# Pairing a minibinder with the strands of inactive carboxypeptidase X2

An exposed β-strand offers backbone hydrogen bonds, but water can supply those too. A binder has to line up its own backbone while fitting its side chains to the surrounding surface. On this domain of inactive carboxypeptidase X2, that surface mixes aromatic rings, glycines and charges of both signs.

All structures and binding effects described here are computed, and none has been measured.

Target sequence: MFDGGWCAGRNDPLQWFEVDARRLMKFTGVVTQGRSSLWSSDWVSSYKVLLSNDSHSWVTLKNGSRDLIFSANREKEIPVLNTFPKPVVARYIRVNPRSWYASGGICMRVEIMGCPMPGDHRSRHTHTLTHAVI

Starting minibinder, 69 residues: MRVRPQLADGTTATVDLRPTRVLRDDDRVLRVLQGIARLPDGSALEVTAYATADGDEIRIRFDFFDRRR

Each mutant is made from the best design so far and compared with it. Mutations are always in the binder.

## M1N and R31Y

Predicted binding is weaker. Met1 rests against the target's Val19, whereas the shorter, polar Asn1 only grazes that area. Tyr31 keeps the arginine's contact with target Thr130, adds a hydrogen bond to it and reaches Ile134. Losing the nonpolar methionine may outweigh these additions, though the two effects cannot be separated. Neither mutation is kept.

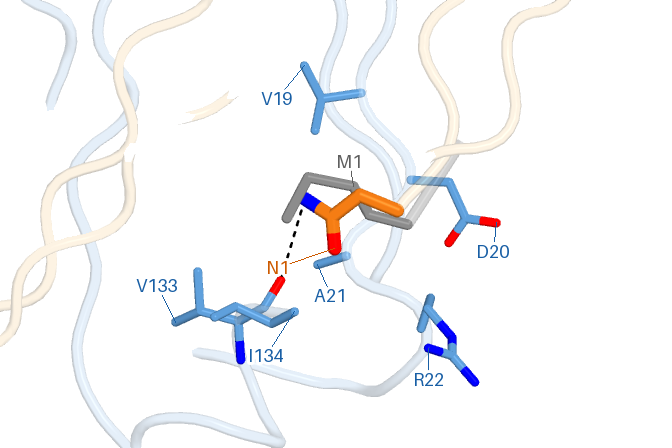
M1N, with the old side chain in gray, the new one in orange, and target residues including Val19, Val133 and Ile134 in blue. Each close-up shows one of several predicted models, with close polar atoms joined by dashes; the discussion ignores those that don't recur across predictions.

## A8Q and D66V

This pair is predicted to be neutral. Gln8 still touches target Gly9 but loses alanine's backbone hydrogen bond to Arg10. Val66 gives up the aspartate's contacts with target Met1 and Phe2, including a backbone hydrogen bond. Elsewhere, binder Pro5 settles against target Trp6. The contacts do not readily explain why the losses cost so little. The starting design stays.

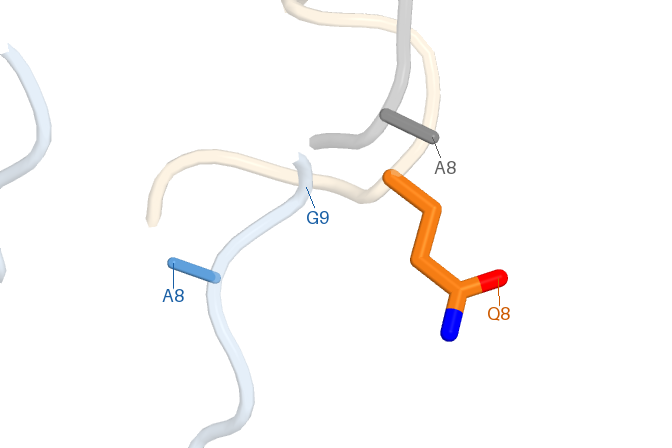
A8Q in the binder, beside the target's own Ala8 and Gly9.

## V3I and L33A

Predicted affinity is about the same. Ile3, one carbon larger than valine, keeps the contact with target Phe17 and extends to Val19. Ala33 meets target Ile134, where leucine had no consistent partner. Meanwhile, binder Gln6 and Ile58 lose some packing, so gains and losses may cancel. The mutant is set aside.

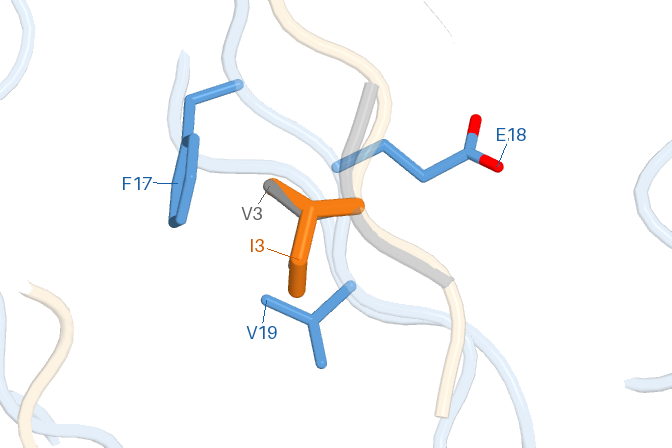
V3I with target Phe17, Glu18 and Val19.

## P5F and I60V

The result is a predicted gain. Pro5 only brushes the target's Trp6 and Trp16, while Phe5 lies against Phe2 and Trp6. An aromatic ring plausibly suits these aromatic neighbors, and removing proline may also help the binder's first strand. Val60 keeps isoleucine's backbone hydrogen bond with target Ile112, and binder Gln6 and Thr12 give up some contact around target Trp16.

The contacts point toward Phe5, but this mutant does not isolate it. Both mutations are carried forward.

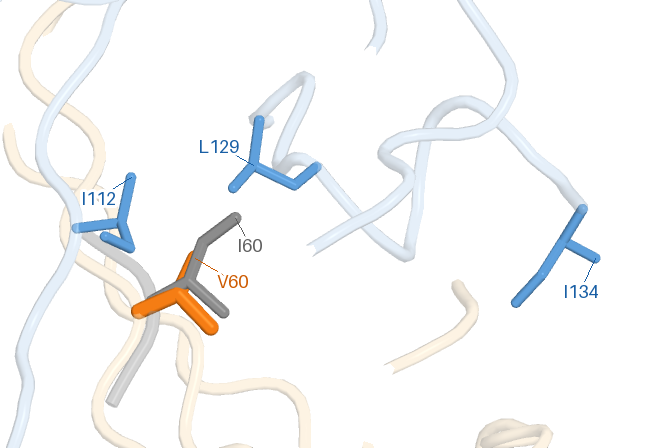
I60V with target Ile112, Leu129 and Ile134.

## R4W and F64N

This mutant is inferior by the score and is dropped. Trp4 preserves the packing against target Trp16 and Glu18 and the backbone pairing, but a neutral ring cannot replace arginine's salt bridge to Glu18. Phe64 covers target Phe2, Gly5, Trp6 and Phe17 and pairs with the backbone of Gly4, while Asn64 merely skims Asp3. Either the lost charge pair or the lost aromatic cover could account for the result.

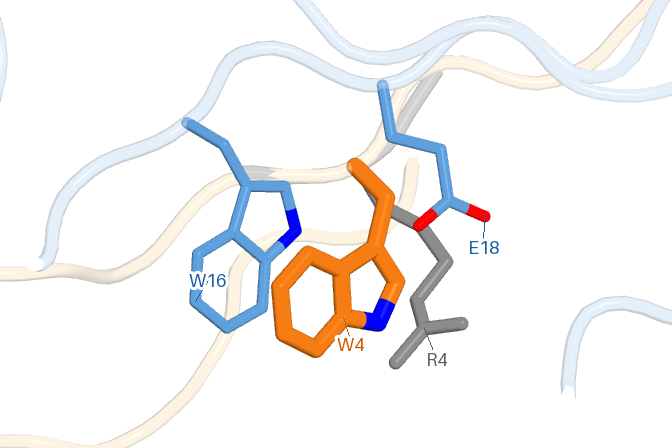
R4W with target Trp16 and Glu18.

## D16E and F62R

The predicted loss is large. In the best design so far, Asp16 forms a salt bridge with target Arg22, and Phe62 sits against target Phe17 and Val19 while its backbone pairs with Val110. The mutant cannot be placed reliably on the target, so its contacts are unknown. Glutamate preserves the charge at 16, which makes arginine at a hydrophobic contact the likelier cause. Both mutations are discarded.

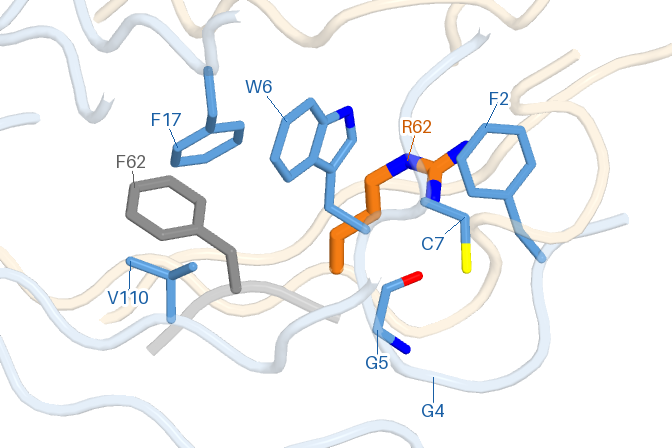
F62R, laid onto the earlier design's pose, near target Phe2, Trp6, Phe17 and Val110.

## L45H and F62K

Predicted affinity decreases sharply, and no dependable bound structure emerges. Leu45 had supplied a nonpolar contact with target Phe2, and histidine is more polar. Lysine at 62 replaces a flat ring with a flexible chain ending in a charge, which is probably costly to bury beside target Phe17 and Val19. Either change could contribute, and neither is kept.

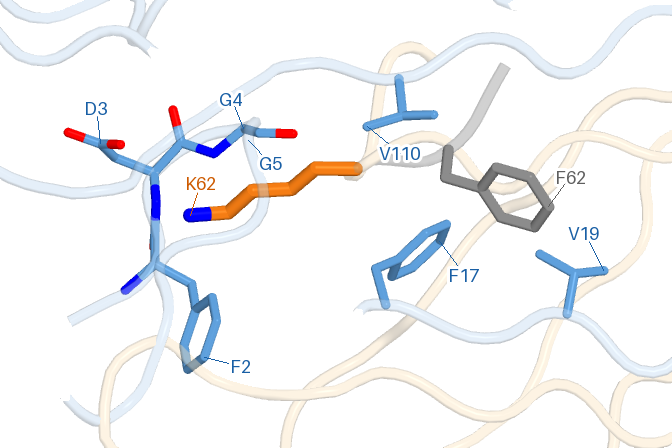
F62K, superimposed on the earlier design's pose, with target Phe2, Phe17, Val19 and Val110.

## R61E and D63E

Predicted binding is essentially unchanged. Like the arginine before it, Glu61 leans on target Glu111, although this now brings two negative charges together. Glu63, like Asp63, makes only glancing contact with target Gly4. Tolerance of a charge reversal suggests that charge at 61 matters little, perhaps because water screens it. The best design so far stands.

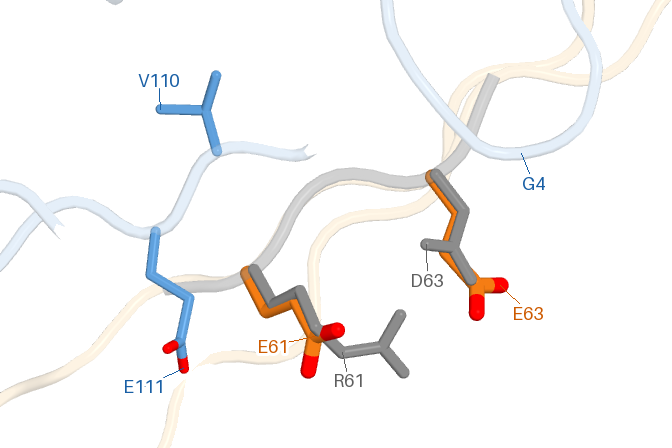
R61E and D63E with target Gly4, Val110 and Glu111.

## F5Y and L33Y

Together these mutations are predicted to be neutral, and they are not adopted. Tyr5 meets target Phe2 and Trp6 just as phenylalanine does, suggesting that the ring makes the contact and there is room for a hydroxyl. Neither leucine nor tyrosine at 33 engages the target consistently here.

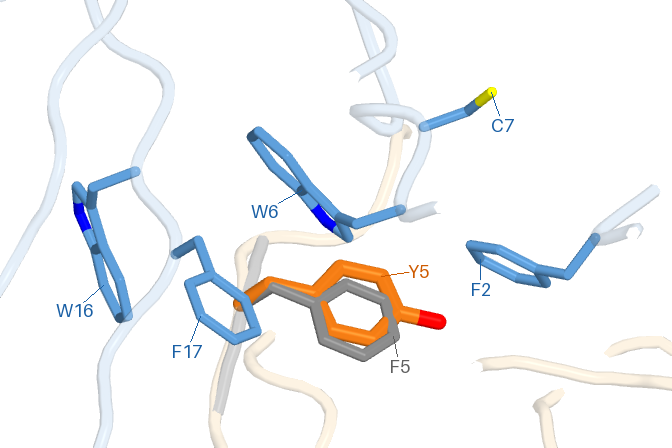
F5Y among target Phe2, Trp6, Trp16 and Phe17.

## I58V and D63P

Predicted affinity increases. Position 58 keeps its backbone hydrogen bond with target Gly114, but its packing moves from Cys115 and Pro116 to the hydrophobic helix residues Leu129 and Val133. Where Asp63 hardly met the target, Pro63 forms a backbone hydrogen bond with Gly5. Proline can accept such a bond through its carbonyl, and its ring may steady the loop.

The adjoining strand rearranges too. Binder Phe64 loses its backbone bond with target Gly4, while binder Phe65 gains one with target Asp3. Either mutation could drive the gain, and both are carried forward.

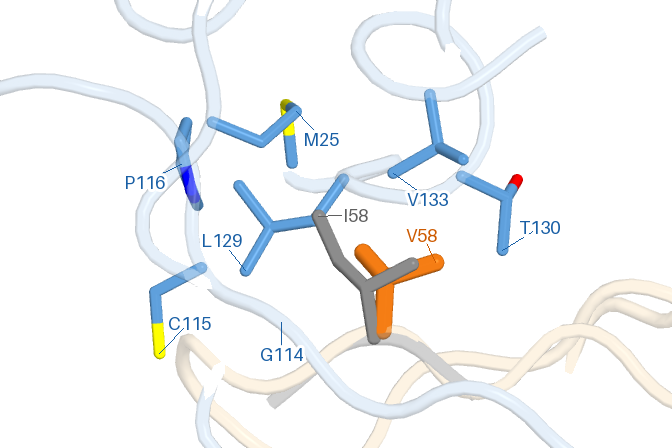
I58V with target Gly114, Cys115, Pro116, Leu129 and Val133.

## D56E and F62H

The pair is predicted to be strongly deleterious. Asp56 lies in a loop at the fringe of the interface, near target Pro116 and Leu129, and glutamate retains its charge. Histidine keeps a ring at 62, but a smaller, more polar one that may suit target Phe17 and Val19 poorly. With no trustworthy model of the mutant complex, this remains an inference. The mutant is rejected.

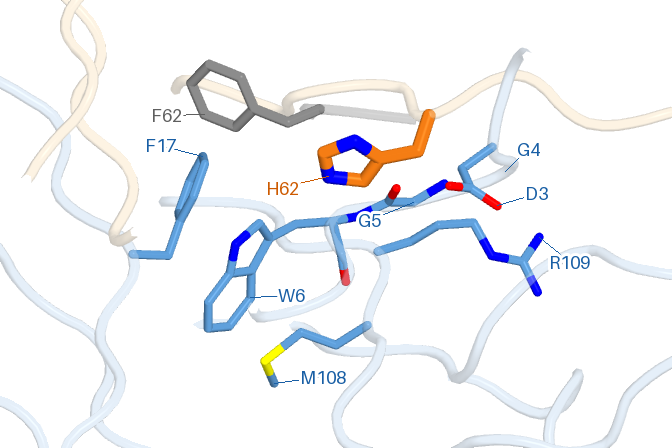
F62H, overlaid on the earlier design's pose, near target Gly4, Gly5, Trp6 and Phe17.

## D56G and E57V

Predicted binding is far weaker, and the binder's placement becomes uncertain. Glu57 had formed a hydrogen bond with target Thr28, which valine's side chain cannot make. Asp56 had little direct contact, but glycine could loosen the loop leading into the strand that pairs with target Ile112 and Gly114. Both explanations are plausible, and the original residues stay.

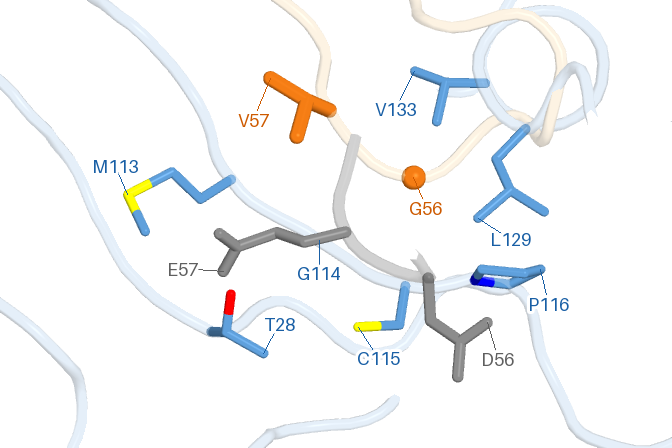
D56G and E57V, laid onto the earlier design's pose, with target Thr28, Gly114, Pro116 and Leu129.

## F5P and V58I

Restoring these two starting residues brings a large predicted loss. Pro5 touches target Trp6 but lacks the phenylalanine's contact with Phe17. Ile58 retains target Gly114 and Leu129 as partners but loses Val133. Backbone hydrogen bonds from the binder to target Met1, Asp3 and Arg10 also disappear.

Val60 and Pro63 are still present, so at least one of Phe5 and Val58 appears important in this setting. Both are retained.

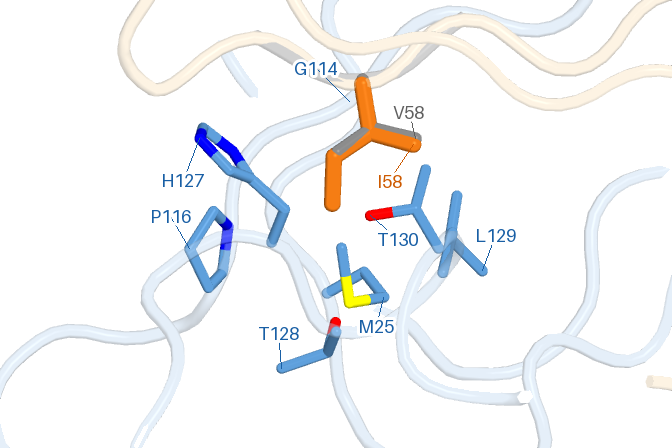
V58I with target Met25, Gly114, Pro116 and Leu129.

## V60F and D66E

By the score, this mutant is inferior. Phe60 keeps the backbone bond with target Ile112 and adds contacts with Met25 and Val133. Glu66, however, slips away from target Phe2, and the neighboring backbone bonds to Met1 and Asp3 are lost, along with binder Asp16's salt bridge. The bulky ring may shift the binder, or the longer glutamate may disturb its strand. Neither mutation is adopted.

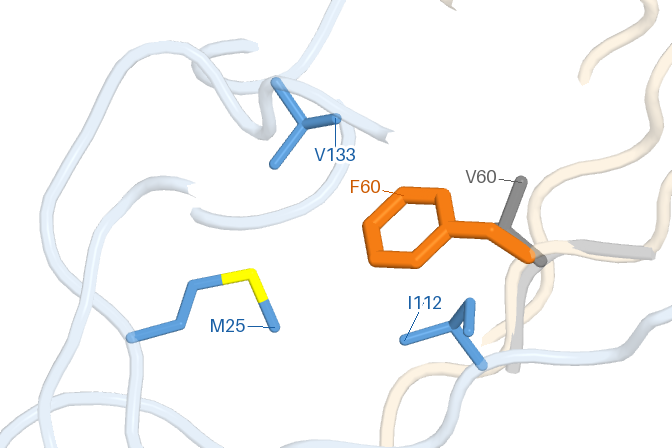
V60F with target Met25, Ile112 and Val133.

## V3Y and R31Q

Predicted affinity decreases steeply. Val3 had fitted against target Phe17, where tyrosine may be too large, although isoleucine was tolerated earlier. Arg31 had hydrogen-bonded to target Thr130 and touched Ile134, and the shorter glutamine may not reach as well. The mutant's modelled position is too uncertain to test either idea, and it is dropped.

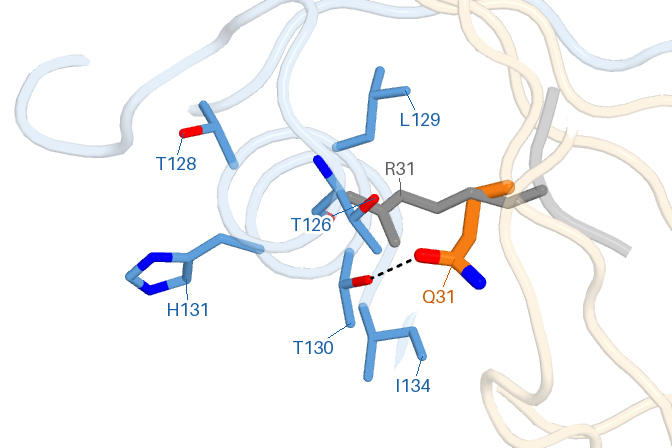
R31Q with target Thr130, His131 and Ile134.

## D16E and F62V

This combination is far inferior by the score and yields no reliable bound arrangement. Valine is hydrophobic, but it probably cannot span target Phe17 and Val19 as phenylalanine does. D16E could also disturb the salt bridge to target Arg22. Still, every mutant that replaces Phe62 suffers a large predicted loss, whichever mutation accompanies it. Neither change is kept.

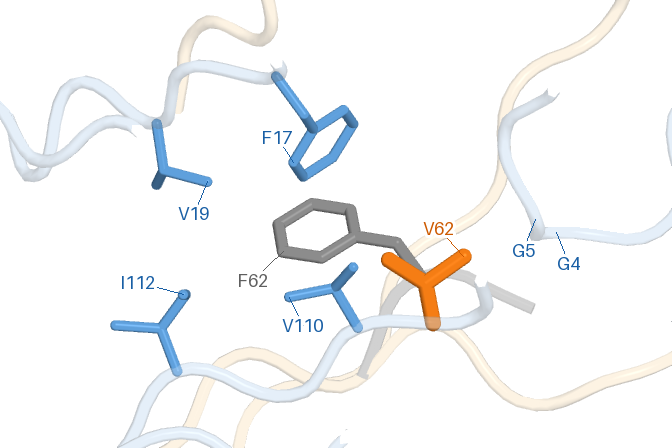
F62V, superimposed on the earlier design's pose, with target Phe17, Val19, Val110 and Ile112.

## The final design: P5F, I58V, I60V and D63P

The best design overall carries these four mutations. Its predicted binding is far stronger than that of the starting design, and its interface is modelled with confidence.

Final sequence: MRVRFQLADGTTATVDLRPTRVLRDDDRVLRVLQGIARLPDGSALEVTAYATADGDEVRVRFPFFDRRR

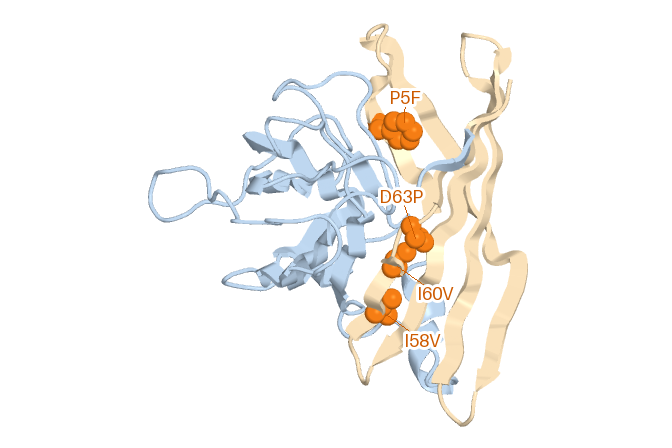
The whole final complex, with the target in pale blue, the binder in pale orange and the side chains that differ from the start as orange spheres.

## What this target wants from a binder

The predictions favor backbone pairing along several stretches of the target. Binder Arg2 and Arg4 pair with target Asp20 and Glu18. Binder Val58, Val60 and Phe62 pair with target Gly114, Ile112 and Val110. Binder Pro63, Phe65 and Arg67 follow the target's N-terminal segment.

Hydrophobic side chains fill in around this frame. The clearest preference is for phenylalanine at binder position 62, against target Phe17 and Val19. The predictions also favor an aromatic ring at 5 beside target Trp6, compact valines at 58 and 60, and proline at 63. Valine or isoleucine suits position 3, and binder Met1 and Phe65 add nonpolar cover in the final model.

The polar contacts that appear worth preserving join binder Arg4, Asp16, Arg31 and Glu57 to target Glu18, Arg22, Thr130 and Thr28, respectively. Binder positions 33 and 61 look permissive.

The predictions argue against charged, polar or small replacements for Phe62, bulky rings at 3 or 60, proline at 5, glycine at 56, and asparagine at 1 or 64. Because the mutations came in pairs, each of these single-position preferences is an inference.